# An antibody Fv against an excisionase-family DNA binding domain

The starting design is an antibody Fv, with heavy (HC) and light (LC) variable domains, that has no dependable position on its target, an excisionase-family DNA binding domain protein from Desulfurispirillum indicum. All structures and outcomes here are computed predictions, not laboratory measurements.

Target: MQDKLLPSECHVASSDKGMPDQLIGVNQIAEMLSISKDFVRKLDRTGEMPKSLKLGRRRLWKESEIEEWIARKLESRK

Starting design: VH: QVHLVQSGSELKKPGASVKVSCKASGYSIADYDIKWVRQAPGQGLEWMGWISAKAGYPAYAQGFTGRFVFSLDTSVDTAFLEISSLKTEDTGIYYCATSQSPPTYVFTINLADMDVWGRGTLVTVSS VL: QSVLTQPPSASGTPGQSVNISCSGSSSNIEHADVYWYQQLPGTAPKLLIYRNNERPSGVPDRFSGSKSDTSASLAISGLRSEDEADYYCATTDFDTMSGLFGGGTKLTVL

Backbone model:
Amino acid sequence: MQDKLLPSECHVASSDKGMPDQLIGVNQIAEMLSISKDFVRKLDRTGEMPKSLKLGRRRLWKESEIEEWIARKLESRK
Amino acid sequence: QVHLVQSGSELKKPGASVKVSCKASGYSIADYDIKWVRQAPGQGLEWMGWISAKAGYPAYAQGFTGRFVFSLDTSVDTAFLEISSLKTEDTGIYYCATSQSPPTYVFTINLADMDVWGRGTLVTVSS
Amino acid sequence: QSVLTQPPSASGTPGQSVNISCSGSSSNIEHADVYWYQQLPGTAPKLLIYRNNERPSGVPDRFSGSKSDTSASLAISGLRSEDEADYYCATTDFDTMSGLFGGGTKLTVL
């Protein structure tokens, strides 16, 4: 039961391979999708993307949420 | 360098099945996305779909969602295309293709980037 | 459905320039990167241009790509007889999440 016998958080850091919760910006999403930055901004404005976070003037997304969104788009074509 | 070696020509009757192989050499297929492209005789290129070892599932273009199955065997670095219930209109050359470099991100959608091609497998479906 | 339209043929004389167009839409060429493939008779396609205007190693600089709005163009200057081939544009269609090829252009060098 106790968390000291279940070091999941420590194991998770090493076992999840490239911890997916980095914050990424418009440039990275454009690279991931092979599309223009302006189109990424359009998808954000129309609500077609996961919600962004604002940090100052920058618009950022969790990499894991973008990856999950891409996976769902690929699956929805079935 | 990634090299893709495809299996030899196939002659089949309608209703049969065929399995085309595409072996990657020089690298592990686990790092790459394999695209499949068809070319019917005298016709242009058709994008059929792709399979990602990292994502673990195939995706198919419209028109290829039924009788066509992509799979991977990473233990032998080989991608497969299986076509069931063959029809004469399935006659054509089937290419596998990939990019030279692995993607920067786990999920990278680079569906038209094909800088490494197999030489193609001719599948002929004839009565 | 989404379609990339190319002229079915193009021609030129040695030393001249030729352009091959590729017309798409807001769901593909307008926002997605464009690739060009050369297919010599009896061979697999070969990547000629990637990411709209970049050349892989070994592709001469007389091949160039561009795009504007929903259209892309492949330019071939200093045309040579070995350029006789089929040329295909390709891109991603974001509405269908699929790759697309144009119908191809047969280039003849007269």

Numbering is sequential along each chain. Binder residues are marked HC or LC, and the incumbent is the best design so far.

## Loops of both chains

Should histidine in place of HC Asn110 and aspartate in place of LC Ala32 be adopted, the target is expected to be held more weakly. Neither version has a reliable pose, so contacts cannot explain this.

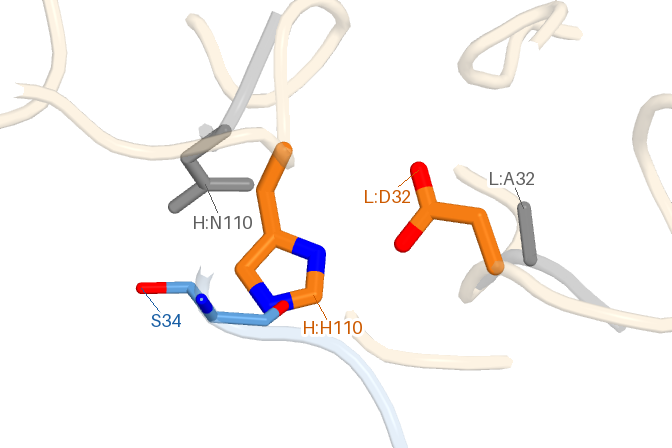
Histidine at HC 110 and aspartate at LC 32 with target Ser34, the old binder overlaid on the new pose; old side chains are gray, new ones orange and target residues blue. Each close-up shows one of several predicted models, with close polar atoms joined by dashes; the text goes by what most predictions agree on, which may be fewer bonds.

The sequence containing lysine in place of HC Trp50, glycine in place of HC Tyr105 and methionine in place of HC Thr108 is predicted to bind more loosely. It gives up aromatic side chains in CDR-H2 and CDR-H3 and remains unsettled on the target.

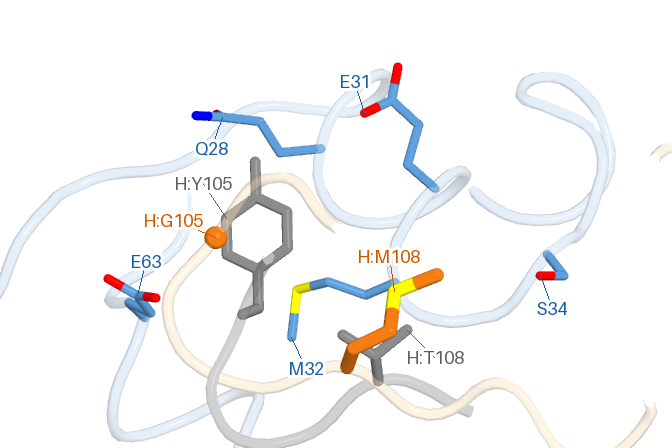
Glycine at HC 105 and methionine at HC 108, with target Gln28, Glu31 and Met32.

There is reason to expect that leucine in place of LC Phe94 and proline in place of LC Thr96 make binding weaker. Proline could constrain CDR-L3, but the pose is too uncertain to tell.

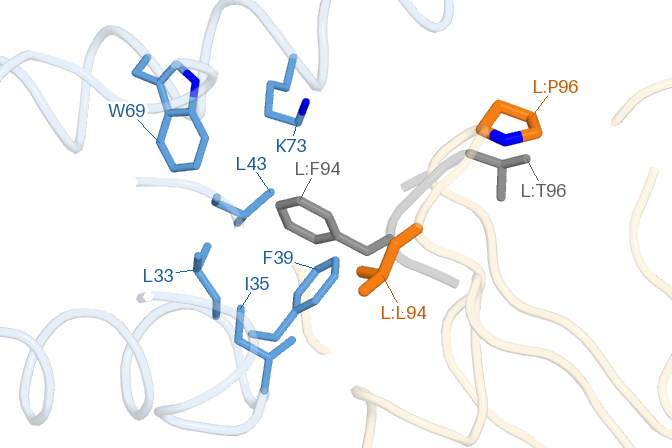
Leucine at LC 94 and proline at LC 96, with target Leu33, Phe39 and Lys73.

For predicted binding, arginine in place of HC Tyr105, valine in place of HC Thr108 and tyrosine in place of LC His31 are harmful together. No trustworthy contacts show why.

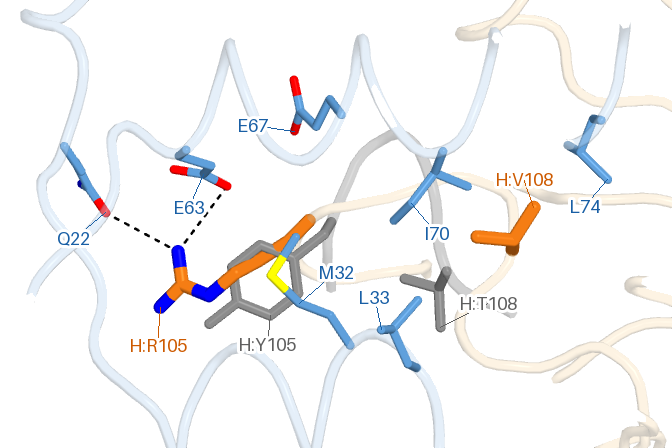
Arginine at HC 105 and valine at HC 108, with target Met32, Glu63 and Glu67.

The bottom line on phenylalanine in place of HC Tyr105 and proline in place of HC Thr108 is poorer predicted binding. Both replacements remove a hydroxyl from CDR-H3, and the placement stays uncertain.

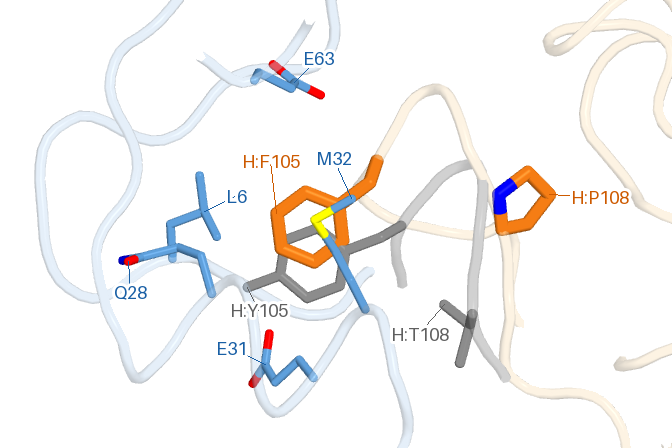
Phenylalanine at HC 105 and proline at HC 108, with target Gln28, Glu31 and Met32.

With threonine in place of HC Asn110 and leucine in place of LC Phe94, the binder is predicted to underperform the incumbent. Again there is no firm interface to inspect.

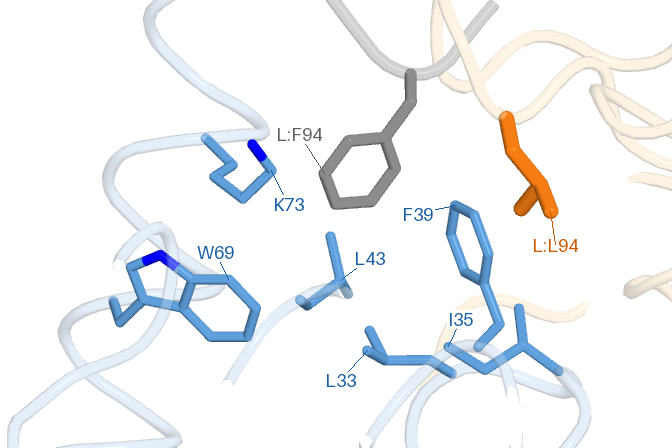
Leucine at LC 94, with target Leu33, Ile35 and Phe39.

Should alanine in place of HC Asn110 and leucine in place of LC Phe94 be adopted, the modelled grip is weaker, with the pose still unresolved. Every design with LC Leu94 has fallen behind, which suggests the ring matters, though that replacement never appears alone.

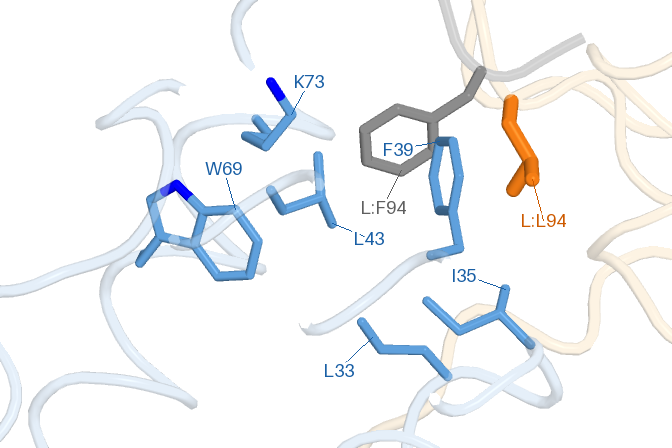
Leucine at LC 94, with target Leu33, Phe39 and Trp69.

The sequence containing tryptophan in place of HC Tyr105 and alanine in place of HC Asn110 is predicted to bind about as tightly as the incumbent. A pose does emerge: HC Trp105 rests against target Ile24, Gln28, Met32 and Glu63, while HC Ala110 grazes target Met32 and Ser34. The broad ring plausibly suits this partly nonpolar patch, but the pair is not kept.

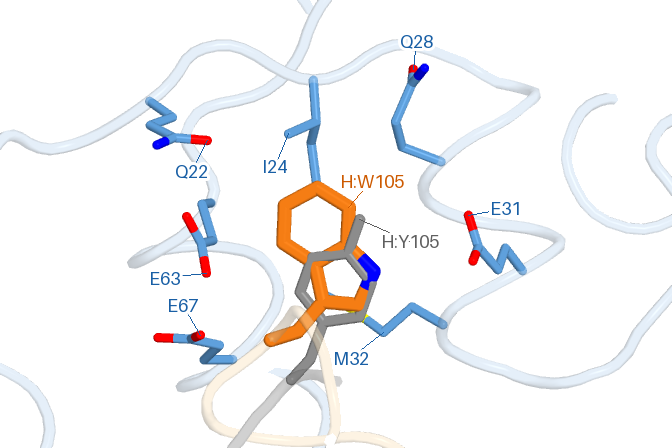
Tryptophan at HC 105, with target Ile24, Gln28, Met32 and Glu63.

There is reason to expect that isoleucine in place of HC Trp50, lysine in place of HC Tyr105 and serine in place of LC Asp33 weaken binding. No dependable pose explains it, and the starting design remains the incumbent.

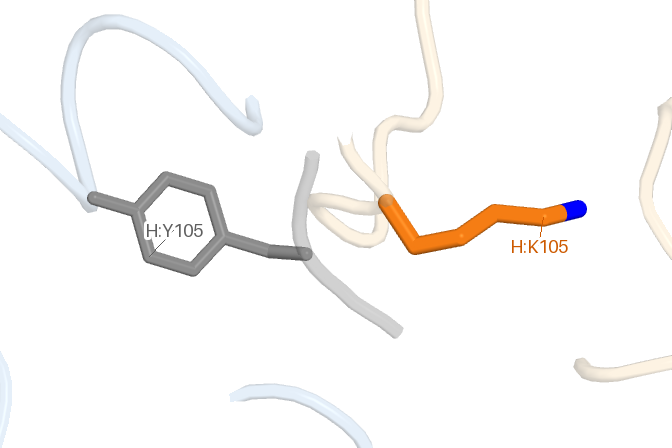
Lysine at HC 105, with the old binder overlaid on the new pose and no target residue close enough to draw.

## CDR-L1, CDR-L3 and their HC partners

For predicted binding, asparagine in place of both LC Asp33 and LC Thr92 is beneficial. The Fv now has a defined position, with LC Asn33 hydrogen bonding backbone to backbone with target Ser34, in a loop, and LC Asn92 brushing target Leu33 and Ser34. Since the bond uses no side chain, the replacements may act by shaping the binder's loops. This design becomes the incumbent.

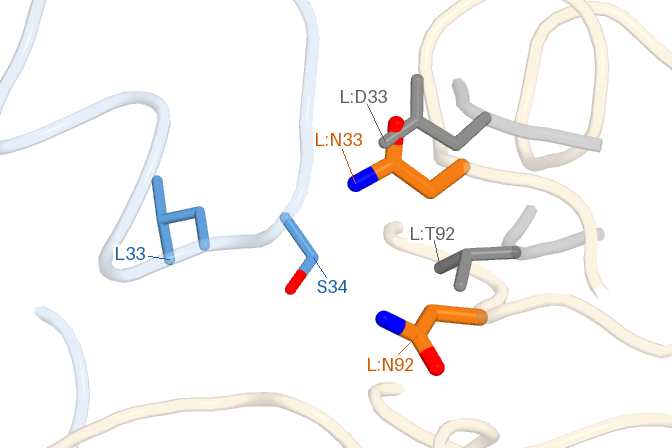
Asparagine at LC 33 and LC 92, with target Leu33 and Ser34.

The bottom line on leucine in place of HC Ile109, asparagine in place of LC His31 and aspartate in place of LC Ser98 is improved predicted binding. HC Leu109 keeps isoleucine's backbone bonds to target Met32 and Ser34 and its packing against target Leu33 and Ile70. LC Asn31 likewise inherits a backbone bond to target Ser36 and contact with target Phe39.

Where serine had no lasting partner, LC Asp98 forms a salt bridge with target Arg77, while elsewhere HC Tyr57 leaves target Leu5. The charge pairing is a plausible source of the gain, though it is not tested alone. All three replacements carry forward.

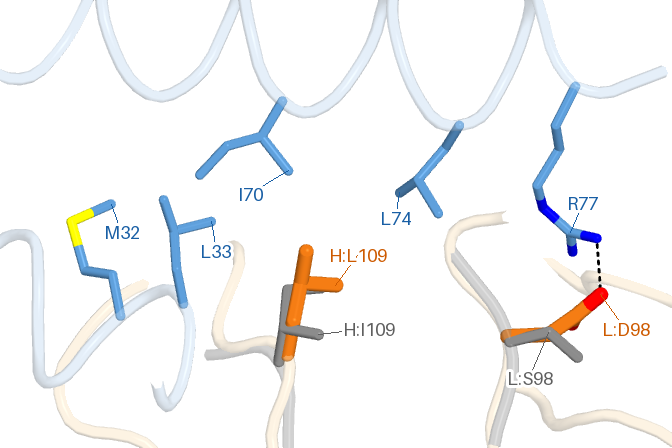
Leucine at HC 109 and aspartate at LC 98, with target Met32, Leu33, Ile70 and Arg77.

## Along CDR-H3

With lysine in place of HC Ser101 and phenylalanine in place of HC Ala112, the binder is predicted to outperform the incumbent. Neither position touches the target steadily, before or after, so the effect is probably indirect, perhaps through loop shape.

Hydrogen bonds appear from the HC Val106 backbone to target Glu67, from HC Thr108 to the target Met32 backbone, and from LC Asn33 to target Ser34. Meanwhile HC Tyr57 stops packing on target Leu74, HC Thr108 stops packing on target Met32, and HC Leu109 loses its bond to target Ser34. Both replacements stay.

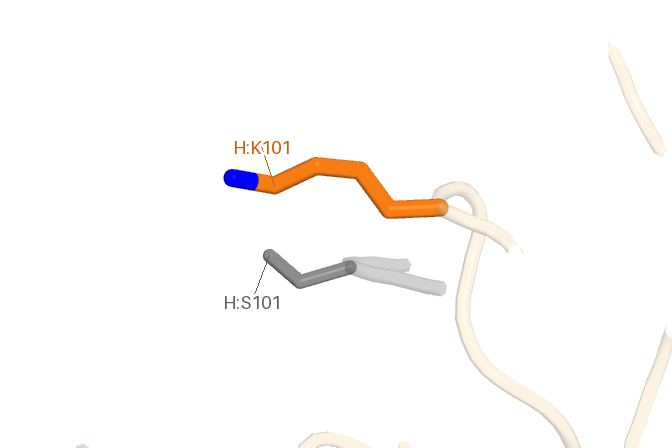
Lysine at HC 101, with no target residue close enough to draw.

Should proline in place of HC Val106, serine in place of HC Thr108 and glutamine in place of HC Asn110 be adopted, the target is expected to be held about equally tightly. HC Pro106, lacking a backbone NH, loses the bond to target Glu67 and only skims it and Glu63. HC Ser108 and HC Gln110 trade hydrogen bonds with target Met32 for packing on Met32 and Glu31, respectively.

HC Thr104 gains a hydrogen bond to target Glu31, HC Phe107 reaches target Leu74, and HC Leu109 settles against target Ile70. These gains may offset the losses, and the incumbent stands.

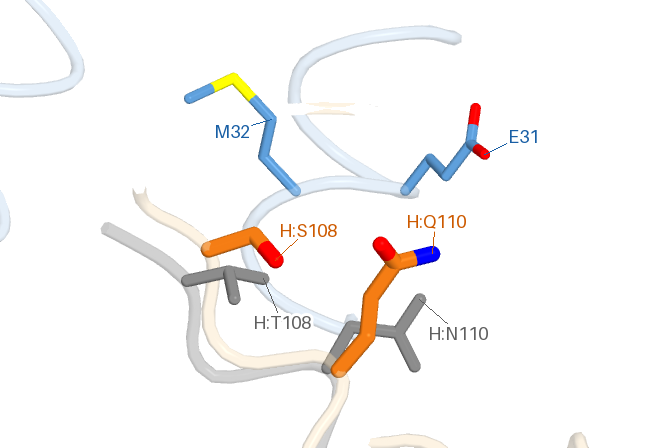
Serine at HC 108 and glutamine at HC 110, with target Glu31 and Met32 and the old binder overlaid on the new pose.

The sequence containing glutamine in place of HC Asn110 and arginine in place of LC Glu30 binds with roughly unchanged predicted tightness. HC Gln110 gives up the backbone bond to target Met32 for glancing contact with target Glu31, Met32 and Ser34, suggesting that bond is dispensable. LC 30 makes no steady contact with either charge. Neither replacement is taken up from this design.

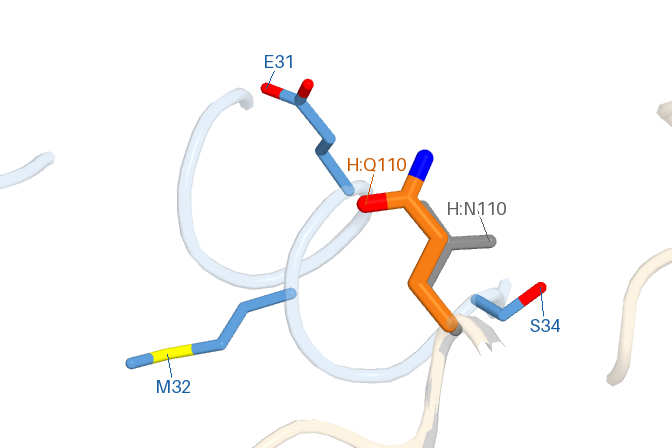
Glutamine at HC 110, with target Glu31, Met32 and Ser34.

There is reason to expect that leucine in place of HC Phe107, glutamine in place of HC Asn110 and aspartate in place of LC Asn33 make binding stronger. HC Leu107 covers the same helical patch as the ring did, target Glu67, Ile70 and Ala71. HC Gln110 again exchanges its backbone bond for light contact. LC Asp33, the original residue, retains asparagine's hydrogen bonds and packing with target Ser34.

HC Tyr105 leaves target Glu63 and hydrogen bonds to target Glu31 and the Gln28 backbone, while HC Leu109 gains packing on target Ile70. The smaller leucine may let CDR-H3 seat better, but no replacement is isolated. All three are kept.

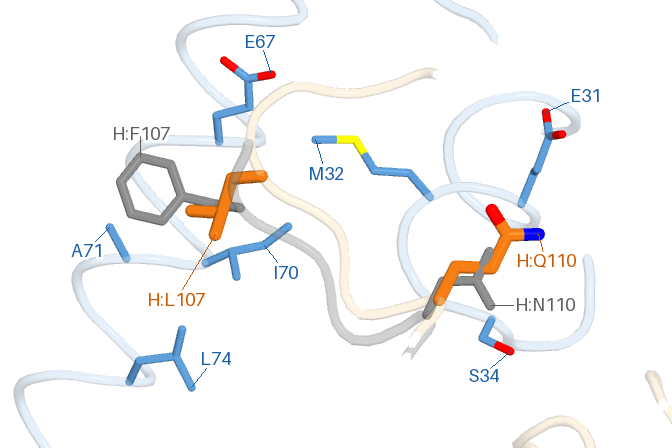
Leucine at HC 107 and glutamine at HC 110, with target Glu31, Met32, Glu67, Ile70 and Ala71.

## The whole interface

This last design is the best overall, with a confidently modelled interface and far better predicted binding than the start.

Final design: VH: QVHLVQSGSELKKPGASVKVSCKASGYSIADYDIKWVRQAPGQGLEWMGWISAKAGYPAYAQGFTGRFVFSLDTSVDTAFLEISSLKTEDTGIYYCATSQKPPTYVLTLQLFDMDVWGRGTLVTVSS VL: QSVLTQPPSASGTPGQSVNISCSGSSSNIENADVYWYQQLPGTAPKLLIYRNNERPSGVPDRFSGSKSDTSASLAISGLRSEDEADYYCATNDFDTMDGLFGGGTKLTVL

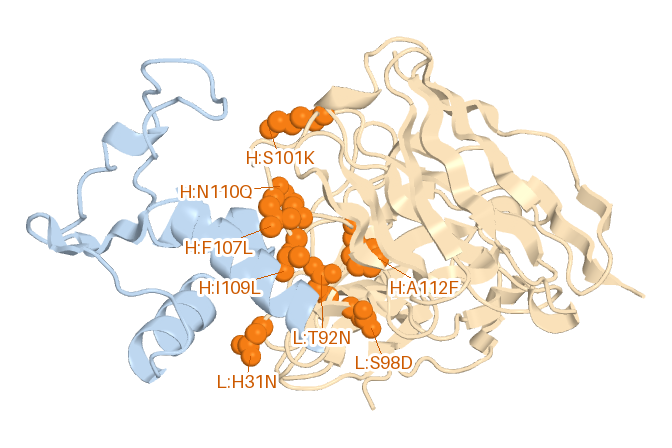
The final complex, with the target pale blue, the binder pale orange and side chains that differ from the start as orange spheres.

The predictions favor nonpolar side chains against the target's helices: leucines at HC 107 and HC 109 around target Ile70, LC Phe94 on target Leu33 and Phe39, and HC Tyr57 and LC Met97 around target Leu74.

They also favor polar partners alongside that patch. HC Tyr105 bonds to target Gln28 and Glu31, and HC Thr108 and the HC Leu109 backbone bond to target Met32. The target's loop pairs with the LC Asn31 backbone at Ser36, and with LC Tyr35 and either aspartate or asparagine at LC 33 at Ser34. Target Arg77 suits an acid at LC 98, supported by the backbones of HC Tyr60 and LC Met97. HC Lys101 and HC Phe112 are favored as a pair, apparently indirectly.

The predictions discourage leucine at LC 94, loss of HC Trp50, and glycine, lysine, arginine or phenylalanine at HC 105. These cautions are tentative, since each comes from combined replacements in designs without a reliable pose.